Researcher: The target is an Activator of Hsp90 ATPase homologue 1/2-like C-terminal domain-containing protein from Arthrobacter.

Target sequence: MADRISLSGRAQCTPEVLWHVLVDNRAAWWPDMDFAPHPGAPLTERWSEDGVEHTATGTVLAVAPGRLLSFRWTAPEWGAHTVVSFELTDEVDATGVEVSESGFAGLDAGMGAVLSAAHREGWAFHLANLIEQAEKTDQARQSGGS

Starting minibinder sequence: RRRREDALARALEAVYRRELRRIGSWFRQRRRRRNDEDDEEEDRELPRVYARLYAEFAAAVQR

This is the structural model for those sequences.
């Protein structure tokens, strides 16, 4: 079982637009997640099913605008925290983005296997939506200049 | 020993089910925001995600 998972993508937008969507317009791609983009800020993701509310909680660790957002988080029964990082890379005509999560080796082996598999699926979903929203936002800003 | 193993098995199942529901909720939220025309492929994607996650859960409970 690997301690770390990561997924990468490339968005046809500037690093400034991608960062804006990542931290300031999070409702567009990850509406259940809430945090202020400052180190030490509390982080909460809430969602409900069949009238039961579920919560993940954590803390923002690092914020380097246009470059890095990281946080740690946990939820009931995980048994430990993991650390998530979004890293942006300026690629001239596009912006690379990598999301990674580490710390699964600190969980029981079975829990780490299940949780890392589930989170790989979830990051694939969220990363695609983040890229899509950032590209839409960039296109809209360019259209305004015609 | 058995009490600890039982508690771990219950925690594993709880996390598995919670993660399944979390992912399903995200797919349904996105489906509502989008139009129907692109969504037939997405509707087939979620069952495949569930199948992959069940396989991981089943392997984990054997140990």
């Amino acid at each position: 079982m690997a301690d770390r998972i990561s997924l990468s993508g490339r968005a046809q937008c500037t690093p400034e637009v991608l960062w804006h969507v990542l931290v300031d317009n999070r409702a567009a791609w990850w509406p259940d997640m809430d945090f202020a983009p400052h180190p030490g800020a509390p982080l909460t993701e809430r969602w409900s099913e069949d009238g039961v509310e579920h919560t993940a909680t954590g803390t923002v660790l690092a914020v380097a605008p246009g470059r890095l957002l990281s946080f740690r988080w946990t939820a009931p029964e995980w048994g430990a925290h993991t650390v998530v990082s979004f890293e942006l890379t300026d690629e001239v005509d596009a912006t690379g983005v990598e999301v990674s999560e580490s710390g699964f080796a600190g969980l029981d082996a079975g829990m780490g296997a299940v949780l890392s598999a589930a989170h790989r699926e979830g990051w694939a979903f969220h990363l695609a939506n983040l890229i899509e929203q950032a590209e839409k936002t960039d296109q809209a800003r360019q259209s305004g200049g015609s | 020993r058995r009490r600890r193993e039982d508690a771990l098995a219950r925690a594993l199942e709880a996390v598995y089910r919670r993660e399944l529901r979390r992912i399903g909720s995200w797919f349904r939220q996105r489906r509502r925001r989008r139009n129907d025309e692109d969504d037939e492929e997405e509707d087939r994607e979620l069952p495949r995600v569930y199948a992959r996650l069940y396989a991981e859960f089943a392997a984990a409970v054997q140990r």

Modeller: All structures and binding outcomes here are computed predictions, and none comes from an experiment.

Researcher: The first trial is E19Q/F27L, both in the binder's first helix. What happens?

Modeller: Predicted binding is much weaker, so the starting design remains the reference. The binder's Glu19 lies against target Leu115 and Ala118, and its Phe27 against target Phe125. The variant has no reliable placement. Losing either the charge or the aromatic ring could be responsible.

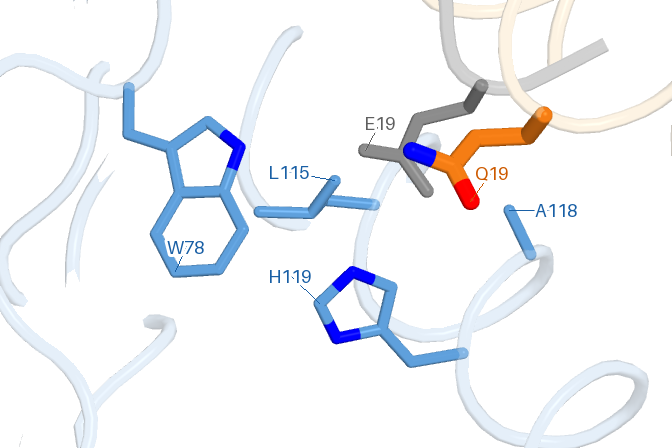
E19Q near target Trp78, Leu115, Ala118 and His119, with the old side chain gray, the new one orange and target residues blue. Each close-up shows one of several predicted models, with close polar atoms joined by dashes; a bond that most other predictions lack is treated as absent in the text.

Researcher: What about Y16N/F27L?

Modeller: The pair is predicted to diminish binding sharply, again leaving the pose uncertain. Binder Tyr16 covers target Val114, a greasy surface poorly suited to a small, polar asparagine. Both trials share F27L, which casts suspicion on it without isolating it.

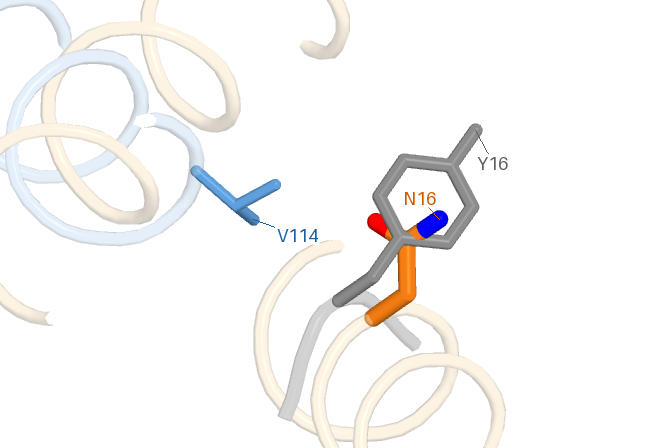
Y16N overlaid on the reference pose, beside target Val114.

Researcher: And V49A, in the second helix?

Modeller: Predicted binding is weaker. Alanine still touches target Glu121, as valine does, and binder Ile23 now reaches it too. However, binder Leu53 loses Glu121 and binder Val15 loses target Trp78. The smaller side chain may let the helices settle differently.

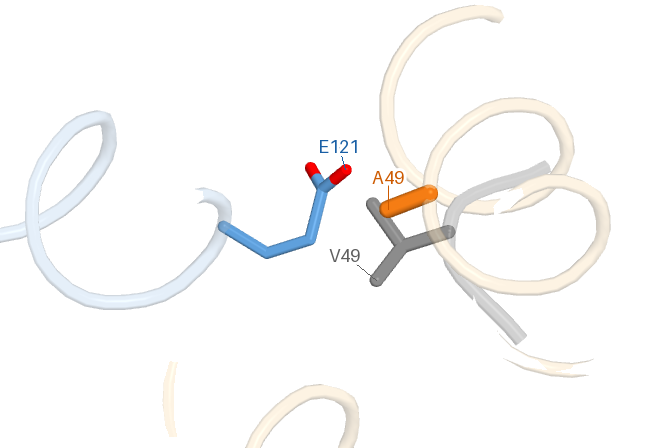
V49A beside target Glu121.

Researcher: How does R22Y fare, in the first helix?

Modeller: It is predicted to diminish binding greatly, and no dependable pose emerges. Binder Arg22 forms a salt bridge with target Glu45 while resting on target Trp47. Tyrosine could in principle pack against a tryptophan, but it has no positive charge to offer the glutamate.

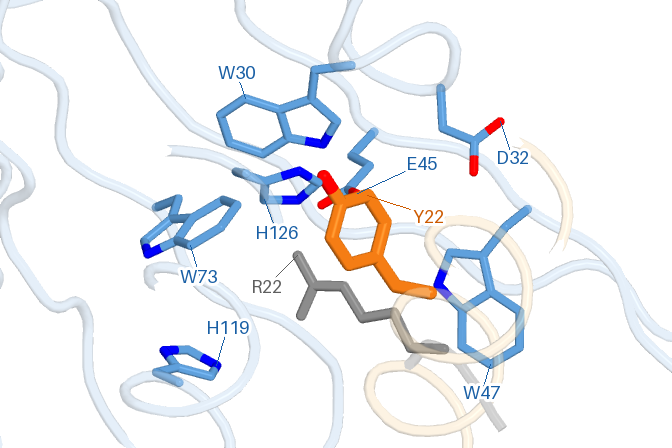
R22Y overlaid on the reference pose, with target Glu45, Trp47 and Trp73.

Researcher: What does L8V/F57E do, with a change in each helix?

Modeller: Predicted binding is far weaker, with no trustworthy placement. In the reference, binder Leu8 rests against target Asp108, while binder Phe57 only grazes target Val114. Valine shortens the first side chain, and glutamate puts a charge where a hydrophobic ring was. Their effects cannot be separated here.

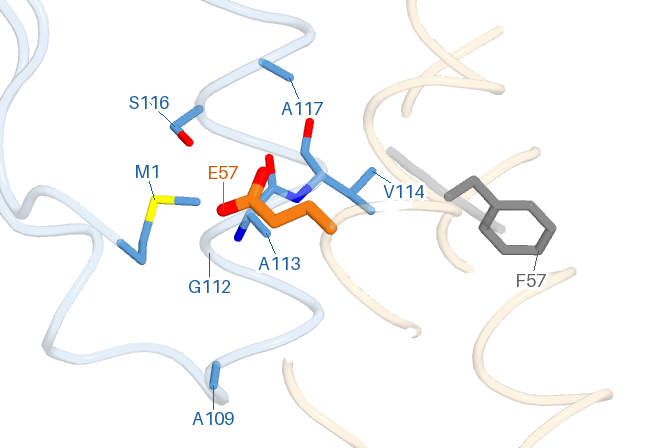
F57E overlaid on the reference pose, near target Ala113, Val114 and Ala117.

Researcher: And F57V on its own?

Modeller: This is also predicted to diminish binding sharply, and the pose is unresolved. Such a faint contact with target Val114 hardly explains the loss. I would infer that Phe57 supports the binder's own fold, perhaps by holding its helices together.

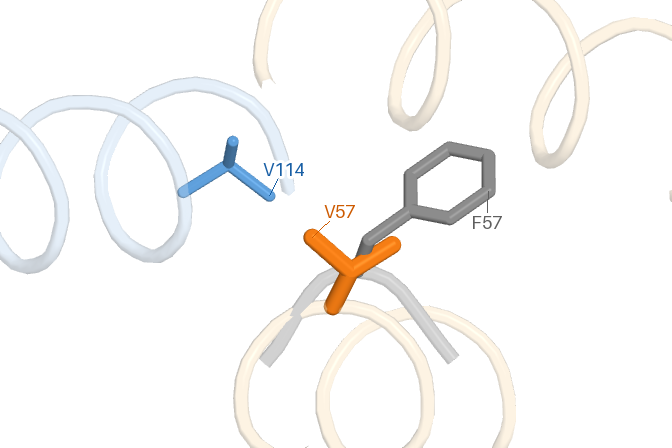
F57V beside target Val114.

Researcher: Next is R4E/S25H, both in the first helix.

Modeller: The pair is predicted to boost binding, and it becomes the reference. Binder position 4 has no lasting target contact before or after. Ser25 has none either, but His25 hydrogen-bonds to target Asp32 and lies against target Trp47, a natural fit for a polar ring.

Elsewhere, binder Arg18 gains a hydrogen bond to target His54, and binder Glu19 gains one to target Trp78, while some packing by binder Ala11, Val15 and Arg18 is lost. This trial alone cannot divide the credit between the changes.

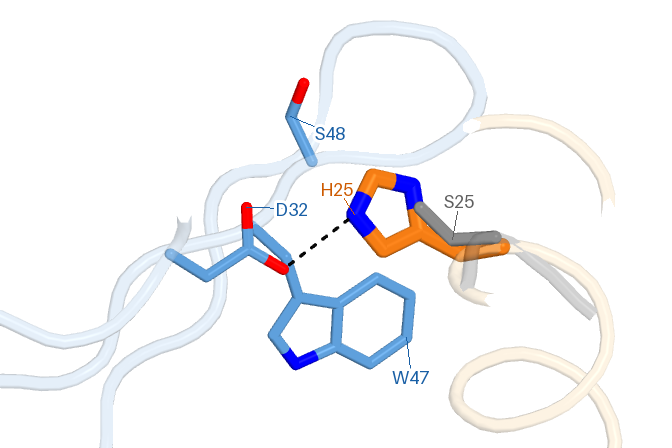
S25H with target Asp32, Trp47 and Ser48.

Researcher: How about W26H/Q29F, just along that helix?

Modeller: Predicted binding is much weaker. Binder Trp26 spans target Gly122, Phe125 and His126. Histidine keeps the last two and hydrogen-bonds to His126, but misses Gly122. Binder Gln29 touches target Pro31 and hydrogen-bonds to target Asp32, whereas phenylalanine holds neither. Binder Leu8, Leu12 and Arg18 also lose contacts. Reduced ring coverage and the lost polar partner for Asp32 may both matter.

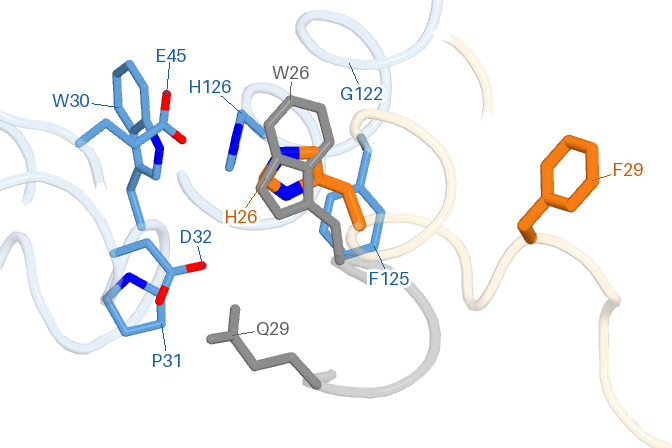
W26H/Q29F with target Pro31, Asp32, Gly122, Phe125 and His126.

Researcher: What if H25S restores the serine while Glu4 stays?

Modeller: That is predicted to diminish binding. Serine gives up the contacts with target Asp32 and Trp47, and binder Glu19 loses its hydrogen bond to target Trp78, although binder Ala11 and Val15 regain packing. This isolates His25 as a contributor, probably because it reaches partners that serine cannot. The reference keeps it.

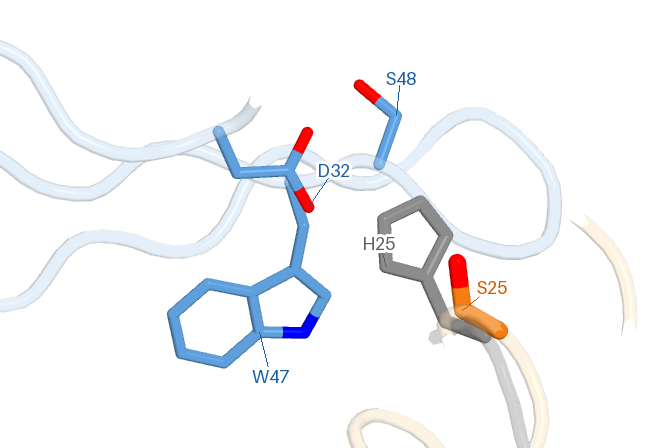
H25S with target Asp32, Trp47 and Ser48.

Researcher: What comes of E19M?

Modeller: Predicted binding is weaker. The binder's glutamate hydrogen-bonds to target Trp78 and lies against target Leu115 and Ala118. Methionine retains only Ala118. Despite its hydrophobic neighbours, this position seems to favor a good hydrogen-bond acceptor.

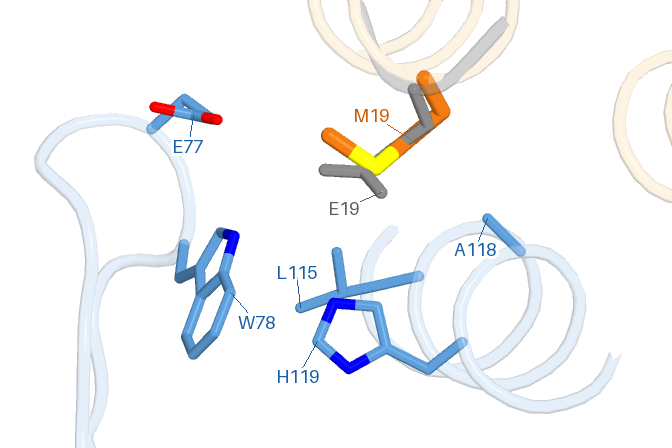
E19M with target Trp78, Leu115, Ala118 and His119.

Researcher: And R22L?

Modeller: It is predicted to diminish binding severely, leaving no credible pose. Leucine, like tyrosine, cannot replace the salt bridge to target Glu45. With both an aromatic and an aliphatic side chain faring poorly, a nonpolar surface for target Trp47 appears insufficient.

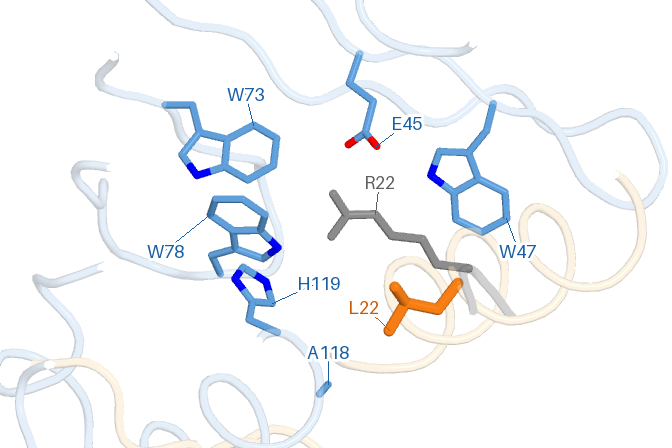
R22L overlaid on the reference pose, with target Glu45, Trp47 and Trp73.

Researcher: What about R18Q, one helical turn earlier?

Modeller: Predicted binding is weaker. Binder Arg18 hydrogen-bonds to target His54, forms a salt bridge with target Glu77 and packs against both. Glutamine merely brushes target Trp47, His54 and Pro76. Binder Glu19 also loses its bond to target Trp78, and binder Leu53 loses target Glu121. Arginine's reach and charge probably both count.

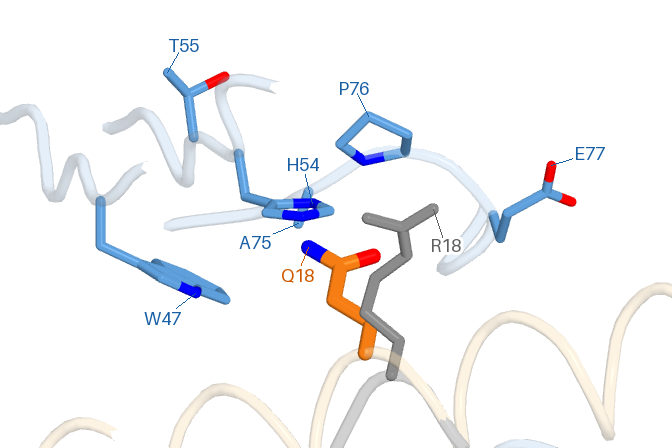
R18Q with target Trp47, His54, Pro76 and Glu77.

Researcher: How does R22K/L53H compare?

Modeller: Together they are predicted to diminish binding. Lysine preserves the salt bridge to target Glu45 and the contact with target Trp47. In the second helix, Leu53 covers target Ala117, Ala118 and Glu121; histidine keeps the latter two and hydrogen-bonds to the Ala117 backbone. Farther away, contacts shift, with binder Arg18 losing its bond to target His54. Histidine may suit the alanine patch less well, but neither change is isolated.

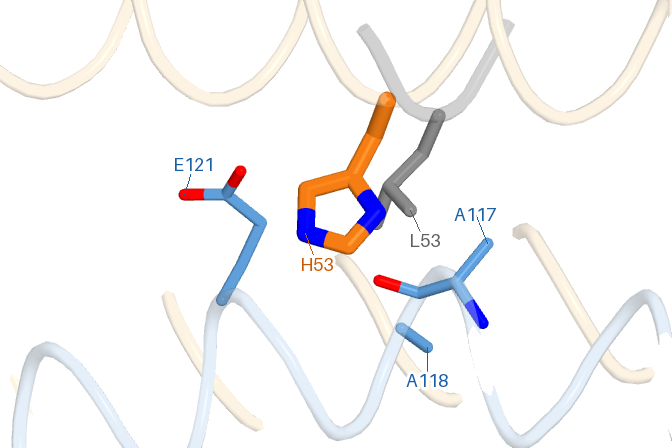
L53H with target Ala117, Ala118 and Glu121.

Researcher: And R21I/W26D?

Modeller: Predicted binding is far weaker, and the variant cannot be placed with confidence. Binder Arg21 rests on target Trp47 and forms a salt bridge with target Glu49, which isoleucine cannot do. Aspartate at binder position 26 puts a small, charged group where a broad ring meets target Phe125 and His126. Either could be costly.

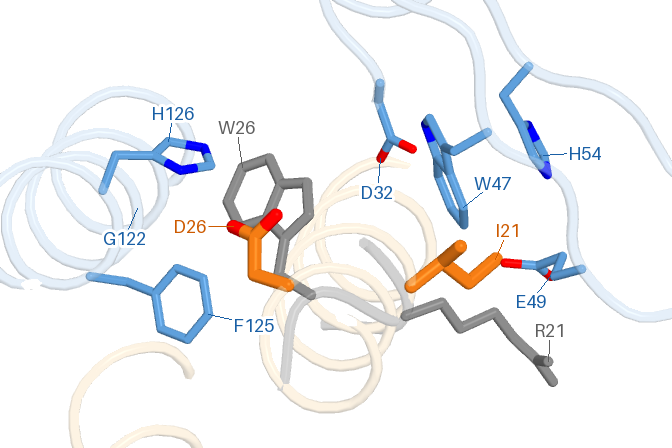
R21I/W26D overlaid on the reference pose, with target Trp47, Glu49, Phe125 and His126.

Researcher: What does R1G do, at the binder's N-terminus?

Modeller: It is predicted to boost binding, so it joins R4E/S25H in the reference. Neither arginine nor glycine holds a target contact there. Binder Ala11 regains target Glu77, and binder Arg18 regains target Trp47 and a hydrogen bond to the target's Pro76 backbone. Meanwhile, Arg18's bond to target His54 and its packing on Glu77 go, as does binder Glu19's bond to target Trp78. These exchanges do not clearly explain the gain.

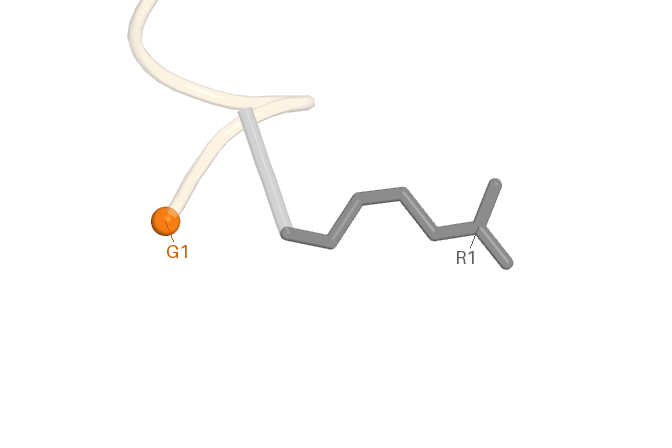
R1G with the earlier binder overlaid on the new pose and no target residue near enough to draw.

Researcher: What happens with W26S?

Modeller: Predicted binding is much weaker, with no settled pose. This isolates binder Trp26, whose ring covers target Gly122, Phe125 and His126. Glycine leaves room for a bulky partner, and the other two offer aromatic surfaces. Serine, histidine and aspartate are all smaller and more polar, suggesting that the broad ring matters.

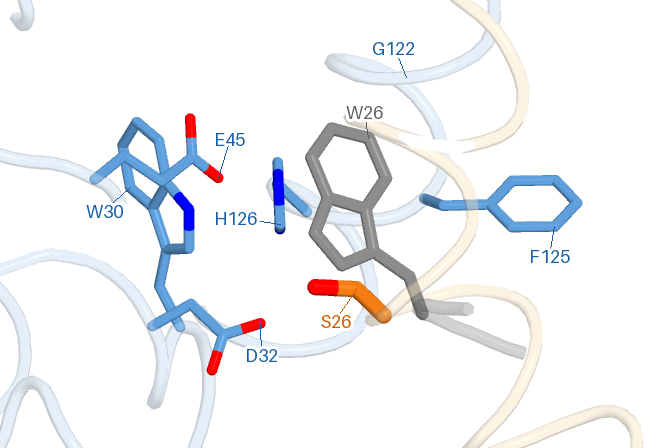
W26S with target Gly122, Phe125 and His126.

Researcher: And F57M, in the second helix?

Modeller: It is predicted to diminish binding greatly. The faint contact with target Val114 disappears, and target Gly110 touches binder Leu12 instead of binder Ala60. Those small shifts explain little. Methionine is hydrophobic but flexible, so the binder may depend on phenylalanine's rigid shape.

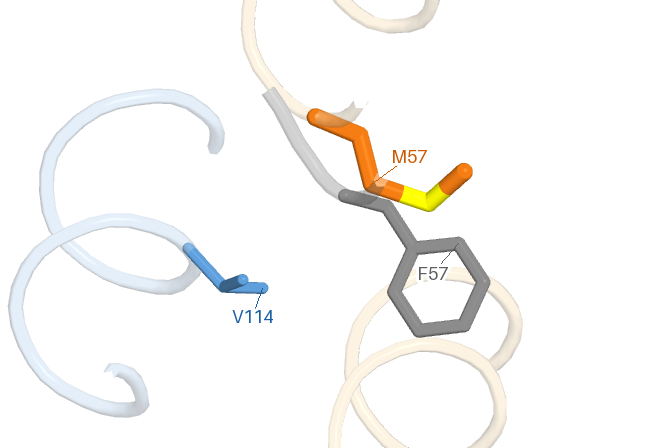
F57M beside target Val114.

Researcher: What about E56K/F57L?

Modeller: Predicted binding is far weaker. Lysine touches target Ala117 as glutamate does, and leucine grazes target Val114 as phenylalanine does. Binder Leu12 trades Val114 for target Gly110, binder Ala11 loses target Glu77, and binder Arg18 loses its bond to the target's Pro76 backbone. The charge reversal may contribute, but the result fits the other replacements of Phe57.

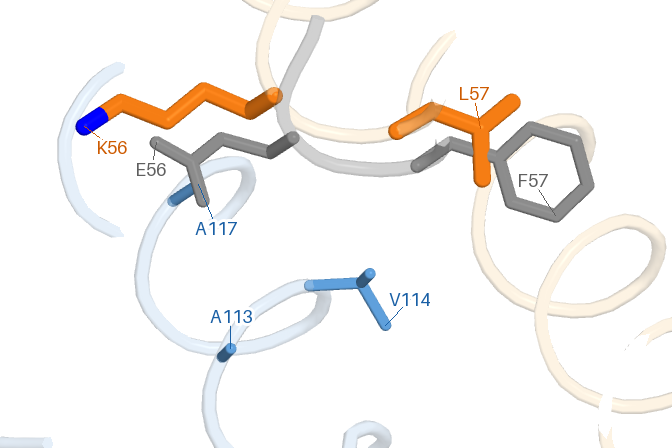
E56K/F57L with target Ala113, Val114 and Ala117.

Researcher: Which design is best overall?

Modeller: The one carrying R1G/R4E/S25H, which has a confidently modelled interface and stronger predicted binding than the start.

Its sequence is: GRREEDALARALEAVYRRELRRIGHWFRQRRRRRNDEDDEEEDRELPRVYARLYAEFAAAVQR

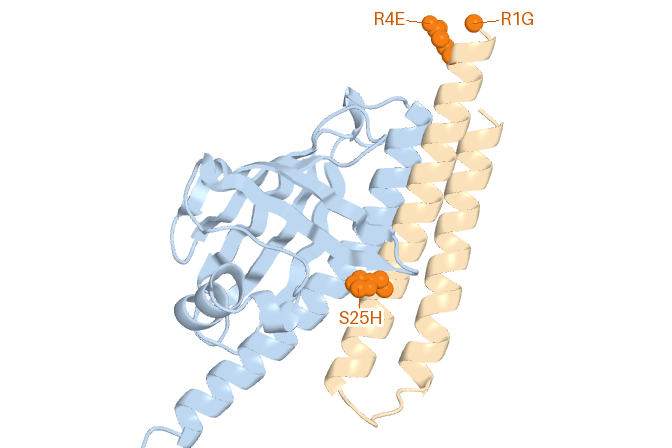
The final complex, with the target pale blue, the binder pale orange and side chains that differ from the start shown as orange spheres.

Researcher: What does this target want from a binder?

Modeller: The predictions favor long, positive side chains facing its acidic residues: binder Arg22 for target Glu45, and binder Arg18 for target Glu77. They favor a polar ring, binder His25, between target Asp32 and Trp47, and a large aromatic, binder Trp26, across target Gly122, Phe125 and His126. Binder position 19 suits glutamate, which hydrogen-bonds to target His119 in the final model.

In the second helix, they favor Val49 over alanine beside target Glu121, and keeping Phe57 despite its minimal target contact. Binder Leu8, Tyr16, Arg21, Phe27, Gln29, Leu53 and Glu56 also line the interface, but they change only in pairs, so their individual importance is uncertain. At the N-terminus, glycine is favored over arginine for reasons that remain unclear.

The changes to avoid, on these predictions, are removing the charge at binder positions 18, 19 or 22, shrinking His25 or Trp26, and replacing Phe57, even with a hydrophobic valine or methionine.